Mutating a minibinder against a bacterial thioredoxin domain

The starting design is a 90-residue minibinder that rests its third and fourth helices against a helix and several loops of its target, a bacterial thioredoxin domain-containing protein.

Target sequence: MVLNAGDEAPDFELRSHRGDTVRLSDFRGKQNVVLAFHPLAFTPVCANQMRGYESDLARFQRANAAVLGVSIDAQPAKAAWAQTLGPISFDLLSDFHPPGEIAAKYGVFREMDGISERAVFVIDKQGRIVWSKVYDIPQQPDNEEIFAALAQLD

Starting binder: DDEEFEEFLDELWEAFVNEADDPDFEEELKELLREYKKRASSPEERQQMLIPLLQAVMQRIEQESDEEKRRHYIRNRHKLLLIIDEVFNE

Structure prediction before any mutation:
Amino acid sequence: MVLNAGDEAPDFELRSHRGDTVRLSDFRGKQNVVLAFHPLAFTPVCANQMRGYESDLARFQRANAAVLGVSIDAQPAKAAWAQTLGPISFDLLSDFHPPGEIAAKYGVFREMDGISERAVFVIDKQGRIVWSKVYDIPQQPDNEEIFAALAQLD
Amino acid sequence: DDEEFEEFLDELWEAFVNEADDPDFEEELKELLREYKKRASSPEERQQMLIPLLQAVMQRIEQESDEEKRRHYIRNRHKLLLIIDEVFNE
């Protein structure tokens, strides 16, 4: 069941493409979080989505929000992929051991296909989901929807 | 060497397609990836060699129009990523 506004965002501990460990709870009391699940590294819509977040990074920062891009790809694949995207200043996280565990906790893992949905969650500083949307796999999300949700937060 | 890479990719893809239910193919994929990794002369080159490999795998998956076959290949991509994670972090 897909989590939605009012739900507590499940915590996680995932490796970033840089090899660092990132926990959702690291942002508690400090930043809002835009948690963006996507199906697979090395695909065009996923690449454009990540580039779109970098293009708007200053707006996310002004909204006191960190962006985290998540897929089931292993850390070496994420690191290789990041090199193809141009500069990426936010973390790309590997939901890999076991694959899709975090996506499943958010209700966005496609068990039959072994990939996550394309889904975005806006999470406040208390760790609550305030907005979420599941997109069609080929659909690139419109960042204005995310900014509308962030505008309601401190 | 473009010809060398294409020969490796063909071998990898053959193992990838046939791998499904035979644990001996996991060992075959590991051996292929270890030989591929040996071509790198530095940790940086090792990392960069994953780019054309994973791009080529995704191109072959995208070319498959049969939904059940494509789903099968995505599962095998997962197994390949497990092996890459193991081999490239040795």

On binder helix 3, Leu54, Gln55 and Met58 gather around target Phe42, while Gln47, Leu50 and Ile51 follow the target helix from Pro76 to Thr84. On helix 4, His78, Leu81, Leu82 and Asp85 surround target Phe96, and Arg71 and Arg77 form salt bridges with target Asp113 and Asp73, respectively.

All structures and binding effects here are a model's predictions, plausible but unmeasured. Mutations are always in the binder, and each variant is built on the running best, initially the starting design.

The p.Gln47Trp + p.Asp85Trp variant is predicted to bind far more weakly than the running best. Binder Gln47 normally hydrogen-bonds to the backbone of target Pro76, and Asp85 to target His97. With tryptophans in their place, no reliable binding arrangement emerges, perhaps because the bulky rings cannot reproduce those polar contacts.

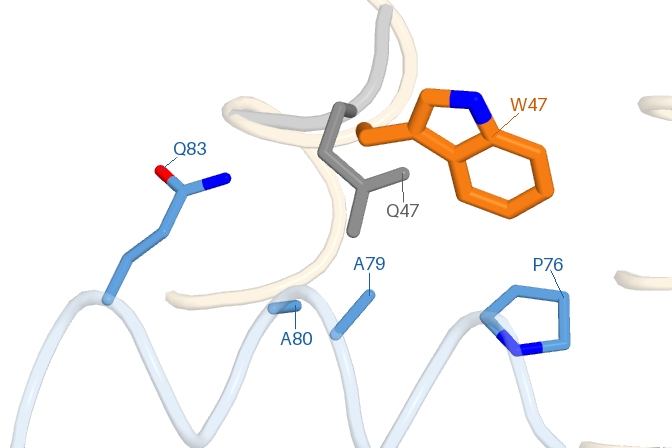
Binder p.Gln47Trp laid onto the earlier pose, with the old side chain gray, the new one orange, and target Pro76, Ala79, Ala80 and Gln83 blue. Here and below, any dashes link polar atoms that lie close in one sampled model; the text goes by what most predictions agree on, which may be fewer bonds.

For p.Leu50Tyr + p.Gln55Phe + p.Leu81Ser, the computed call is strongly unfavorable. The original residues touch target Pro76, Phe42, and Asp73 and Phe96, respectively, and the variant cannot be placed with confidence. Serine may leave a gap beside target Phe96, though either new ring could also interfere.

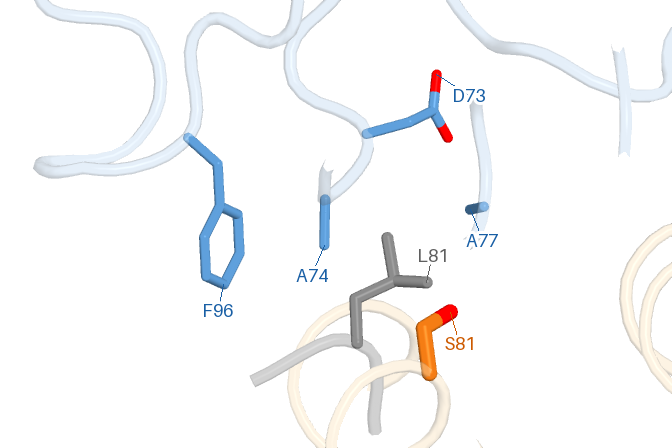
Binder p.Leu81Ser beside target Asp73, Ala74, Ala77 and Phe96.

The predicted effect of p.Leu54Met + p.Met58Leu is a reduction in binding. Both positions still touch target Phe42, and Leu58 adds target Thr43, but Met54 loses target Ala77. Binder Arg71 also stops packing against target Asp113. The swap preserves hydrophobic character, so shape probably matters here.

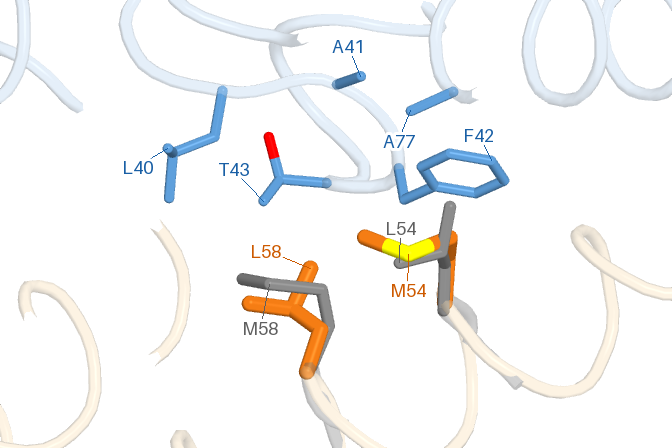
Binder p.Leu54Met + p.Met58Leu with target Phe42, Thr43 and Ala77.

Against the running best, p.Leu54Asn + p.Arg71Lys + p.Asp85Val is expected to bind much more weakly. Asn54 loses target Ala77, Lys71 fails to keep the salt bridge to target Asp113, and Val85 trades target Ala74, Phe96 and His97 for Pro76 and Ala80. The whole binder shifts, bringing its Leu50 and Leu81 onto target Phe42, but the new contacts apparently do not compensate.

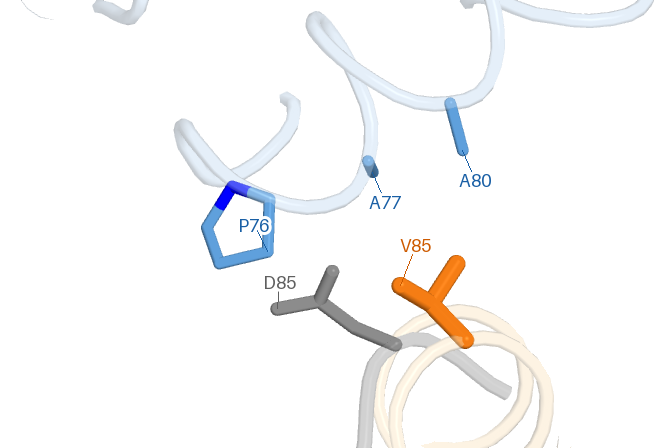
Binder p.Asp85Val near target Pro76, Ala77 and Ala80, with the old binder laid onto the new pose.

The prediction for p.Gln47Lys + p.Ile51Leu is strongly unfavorable. Both original residues lie along the target helix, with Ile51 against target Ala80, Gln83 and Thr84. The variant has no convincing docked position, leaving open whether the added charge or the altered branching is responsible.

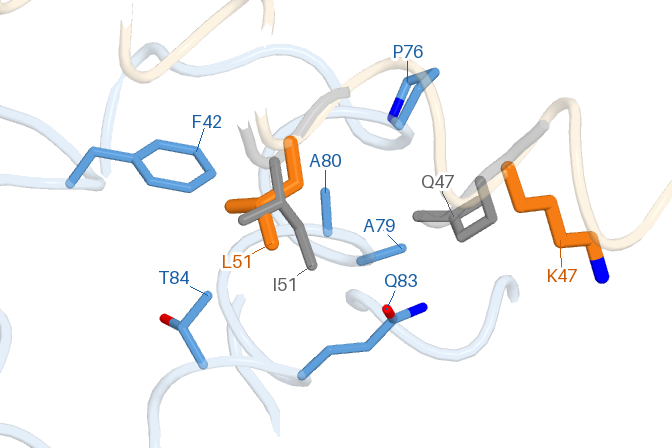
Binder p.Gln47Lys + p.Ile51Leu along target Pro76, Ala79, Ala80, Gln83 and Thr84.

The modelled effect of p.Glu62Gly + p.Arg75Ala + p.Arg77Lys is a large reduction in binding, and the placement becomes uncertain. Before the change, Glu62 only grazes the target, but Arg75 hydrogen-bonds to the backbone of target Met112, and Arg77 engages target Leu40, Ala41 and Asp73. Lysine keeps the charge without arginine's broad hydrogen-bonding group, alanine has neither, and glycine can loosen a helix, so all three may contribute.

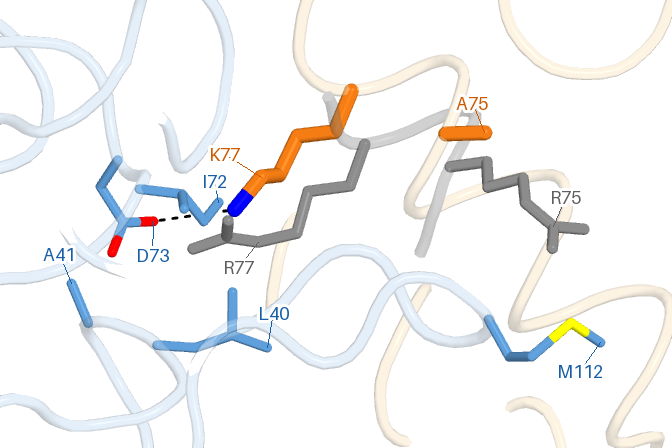
Binder p.Arg75Ala + p.Arg77Lys with target Leu40, Ala41, Asp73 and Met112.

The p.Gln55Glu + p.Arg71Gln + p.Asp85Ala variant is computed to bind far more weakly, with no dependable pose. It puts a charge where Gln55 meets target Phe42, removes the positive partner of target Asp113, and deletes the group that hydrogen-bonds to target His97. Any of these could be costly.

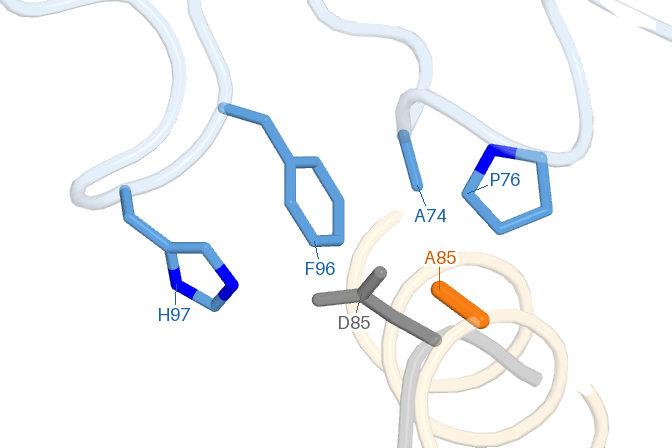
Binder p.Asp85Ala laid onto the earlier pose, near target Ala74, Pro76, Phe96 and His97.

For p.Leu54Ile + p.Ile74Val, the predicted call is strongly unfavorable. Leu54 sits against target Phe42 and Ala77, while Ile74 only brushes target Asp113 and Ile115. These modest mutations leave the complex unresolved, and the old contacts do not explain so large an effect.

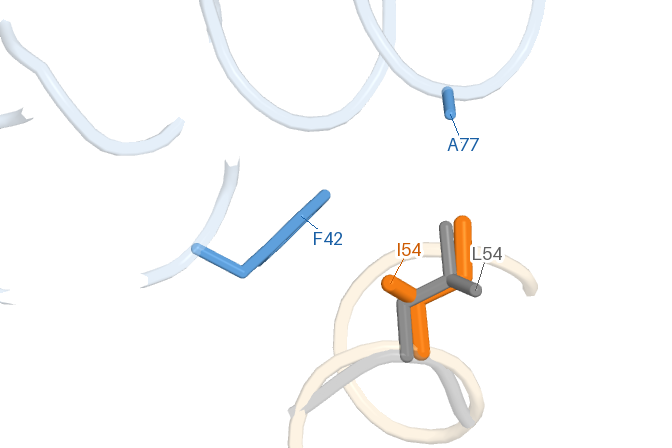
Binder p.Leu54Ile beside target Phe42 and Ala77.

The expected effect of p.Leu50Phe + p.Ile74His is a steep drop in binding. Rings replace aliphatic side chains next to target Pro76 and near target Asp113 and Ile115. They may fit poorly, but there is no trustworthy pose to confirm it.

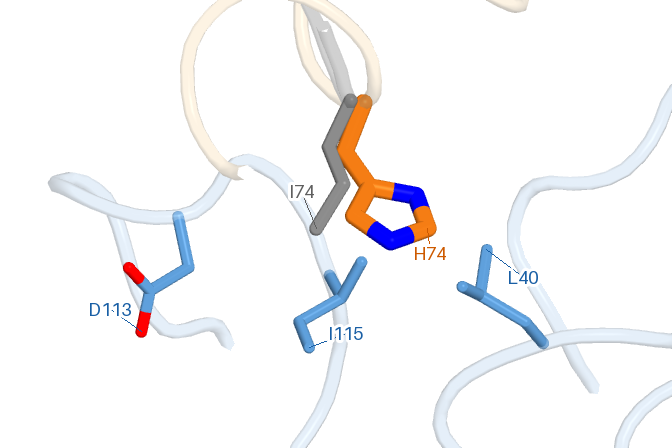
Binder p.Ile74His near target Leu40, Asp113 and Ile115.

With p.Gln48His + p.Arg71Tyr + p.Leu81Ala, predicted binding is far weaker, and the binder finds no clear seat. Gln48 hardly reaches target Gln83, so the likelier causes are losing the charge that pairs with target Asp113 and the leucine that covers target Asp73 and Phe96.

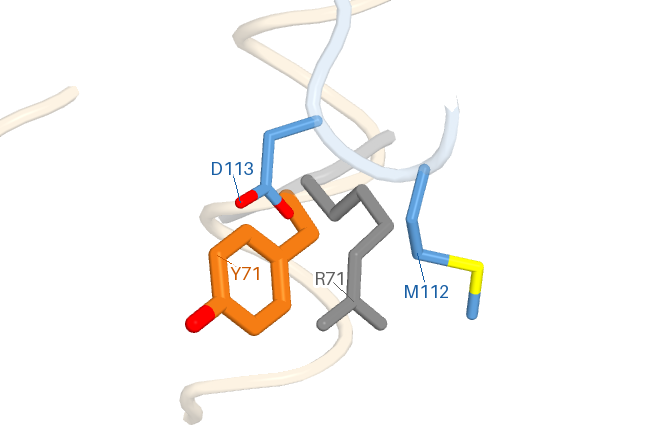
Binder p.Arg71Tyr beside target Met112 and Asp113.

The computed verdict on p.Met58Ser + p.Arg77Ser is strongly unfavorable. Ser58 still touches target Phe42, but Ser77 gives up the packing on target Leu40, the backbone hydrogen bond to Ala41 and the salt bridge to Asp73. Binder Arg75 also loses its bond to target Met112, and Ile51 its contact with target Gln83. The contacts point toward position 77, although this variant does not isolate it.

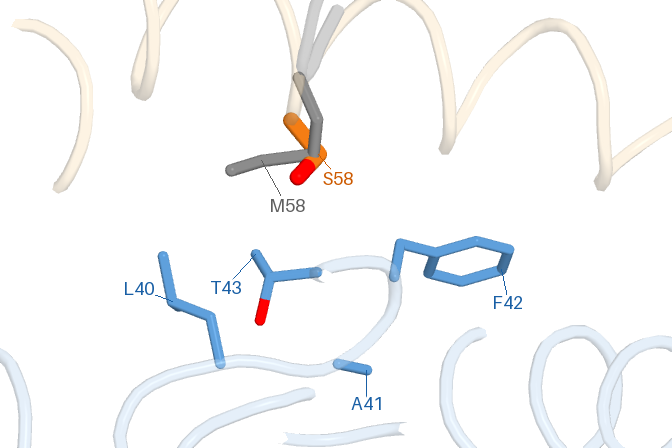
Binder p.Met58Ser with target Leu40, Ala41, Phe42 and Thr43.

The predicted effect of p.Lys37Phe + p.Met58Gln is an improvement. Gln58 keeps methionine's contact with target Phe42 and adds Thr43, plausibly because a long side chain with a polar tip suits that loop. Elsewhere, binder Gln48 gains a hydrogen bond to target Gln83, and Phe88 settles against target Pro76. Position 37, on helix 2, has no lasting target contact before or after, though it could act indirectly. Both mutations carry forward in the new running best.

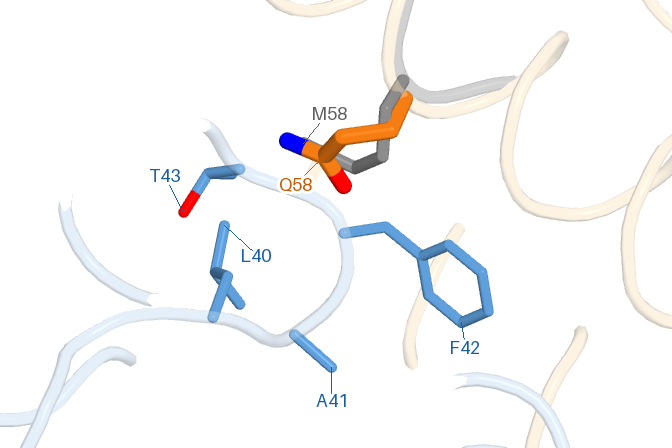
Binder p.Met58Gln with target Leu40, Ala41, Phe42 and Thr43.

The p.Glu62Asp + p.His72Arg + p.Ile83Val variant and the running best are predicted to bind about the same. Either acid at binder position 62 merely skims target Thr43, and positions 72 and 83 make no stable target contact in either form. These mutations are not kept.

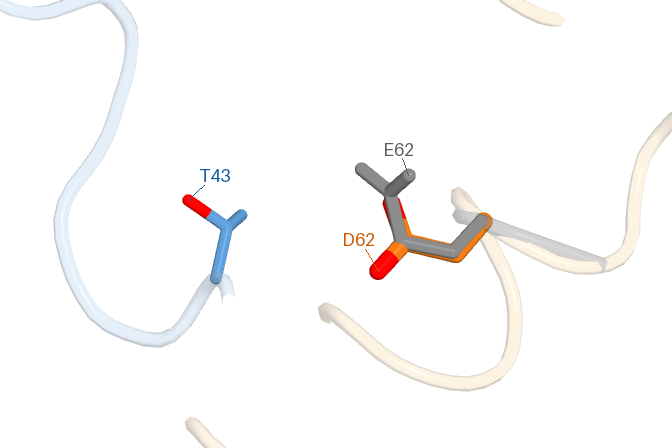
Binder p.Glu62Asp near target Thr43.

For p.Gln47Met + p.His78Tyr + p.Ile84Val, the computed call is favorable. In the running best, His78 lies against target Phe96 and Pro99 and hydrogen-bonds to the Phe96 backbone. Tyr78 keeps all this and adds a hydrogen bond to target His97, perhaps thanks to its longer reach. Met47 exchanges a backbone bond to target Pro76 for nonpolar contact with Ala79 and Ala80, and Val84 rests on target Pro76, which isoleucine only grazes. Although binder Ile51 loses target Thr84, the three mutations together become part of the running best.

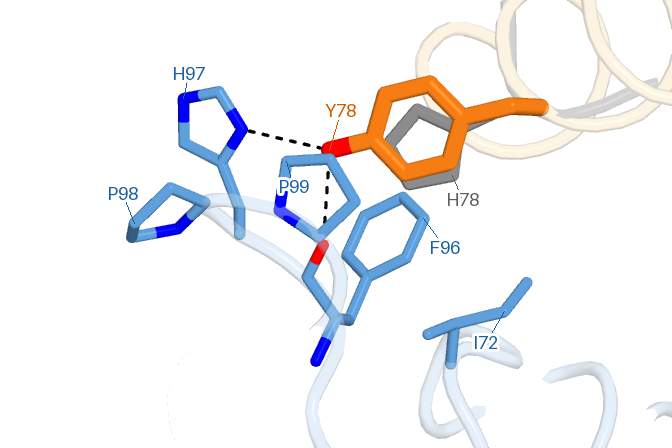
Binder p.His78Tyr among target Ile72, Phe96, His97, Pro98 and Pro99.

The modelled effect of p.Ile51Val + p.Leu81Gly + p.Leu82Ile is a reduction in binding. Val51 trades target Gln83 for Thr84, and Ile82 adds target His97, but Gly81 loses leucine's packing on target Asp73 and Phe96. Binder Tyr78 loses its hydrogen bonds, and Asp85 leaves target Phe96 for Pro76, suggesting that the whole patch loosens.

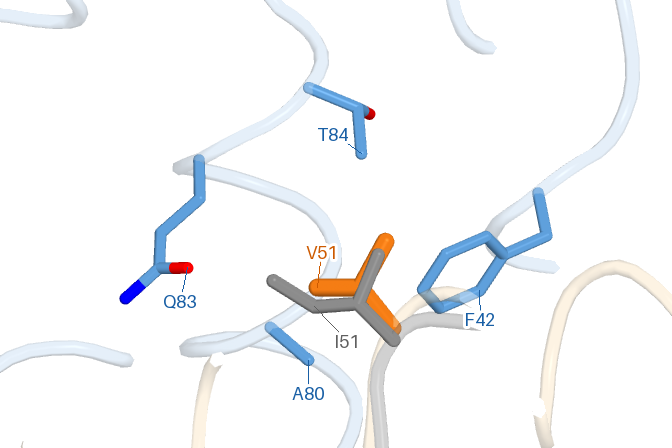
Binder p.Ile51Val with target Phe42, Ala80, Gln83 and Thr84.

The p.Glu62Lys + p.Arg71Asp + p.Leu81Ala variant is expected to bind far more weakly, and no credible complex emerges. Glu62 is peripheral, but Asp71 puts a negative charge where arginine pairs with target Asp113, and Ala81 offers target Phe96 much less surface. Repulsion and lost packing are both plausible causes.

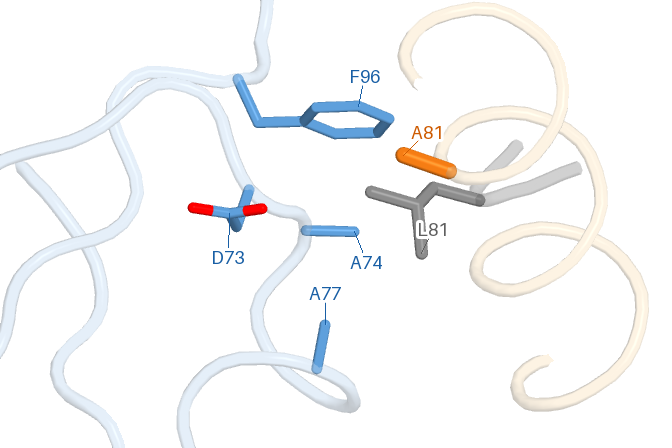
Binder p.Leu81Ala beside target Asp73, Ala74, Ala77 and Phe96.

The predicted call on p.Gln58Arg + p.Asp85Asn + p.Phe88Tyr is strongly unfavorable. Arg58 keeps target Phe42 and Thr43 and even adds a hydrogen bond to the Phe42 backbone, while Tyr88 stays on target Pro76. However, Asn85 loses aspartate's packing on target Ala74 and Phe96, binder Arg71 leaves target Met112, and Val84 leaves target Pro76. These losses seem to outweigh the new bond.

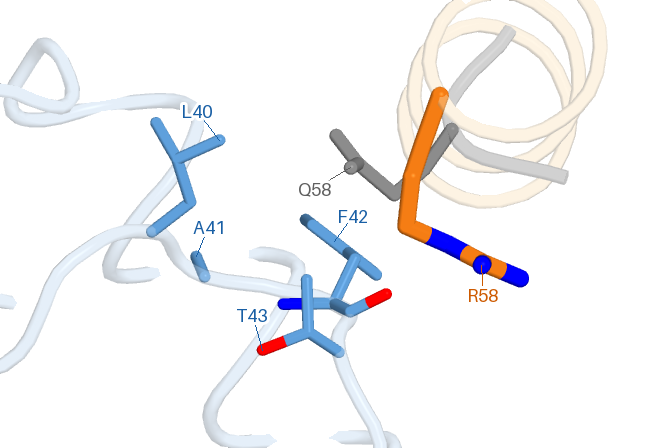
Binder p.Gln58Arg with target Leu40, Ala41, Phe42 and Thr43.

The best design overall carries p.Lys37Phe + p.Gln47Met + p.Met58Gln + p.His78Tyr + p.Ile84Val. It is predicted to bind far better than the start, with a confidently modelled interface.

Final binder: DDEEFEEFLDELWEAFVNEADDPDFEEELKELLREYFKRASSPEERMQMLIPLLQAVQQRIEQESDEEKRRHYIRNRYKLLLIVDEVFNE

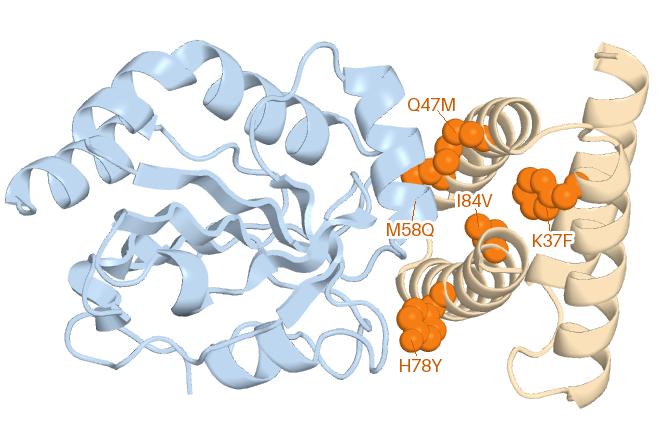
The final complex, with the target pale blue, the binder pale orange and side chains that differ from the start as orange spheres.

Since every variant combines mutations, preferences at single positions are inferences. On binder helix 3, the predictions favor nonpolar Met47, Leu50 and Ile51 along the target helix, Leu54 against target Phe42 and Ala77, and uncharged Gln55 and Gln58 beside that same phenylalanine. On helix 4, they favor Arg71 and Arg77 opposite target Asp113 and Asp73, a hydrogen-bonding ring at position 78 joining Leu81, Leu82 and Asp85 around target Phe96, and nonpolar Val84 and Phe88 on target Pro76.

The predictions argue against replacing either salt-bridging arginine, shrinking binder Leu81, substituting Asp85 or putting a ring at position 50. Even close substitutes for Ile51 and Leu54 appear only in variants predicted to bind more weakly. The favored designs keep these anchors and add contacts around them.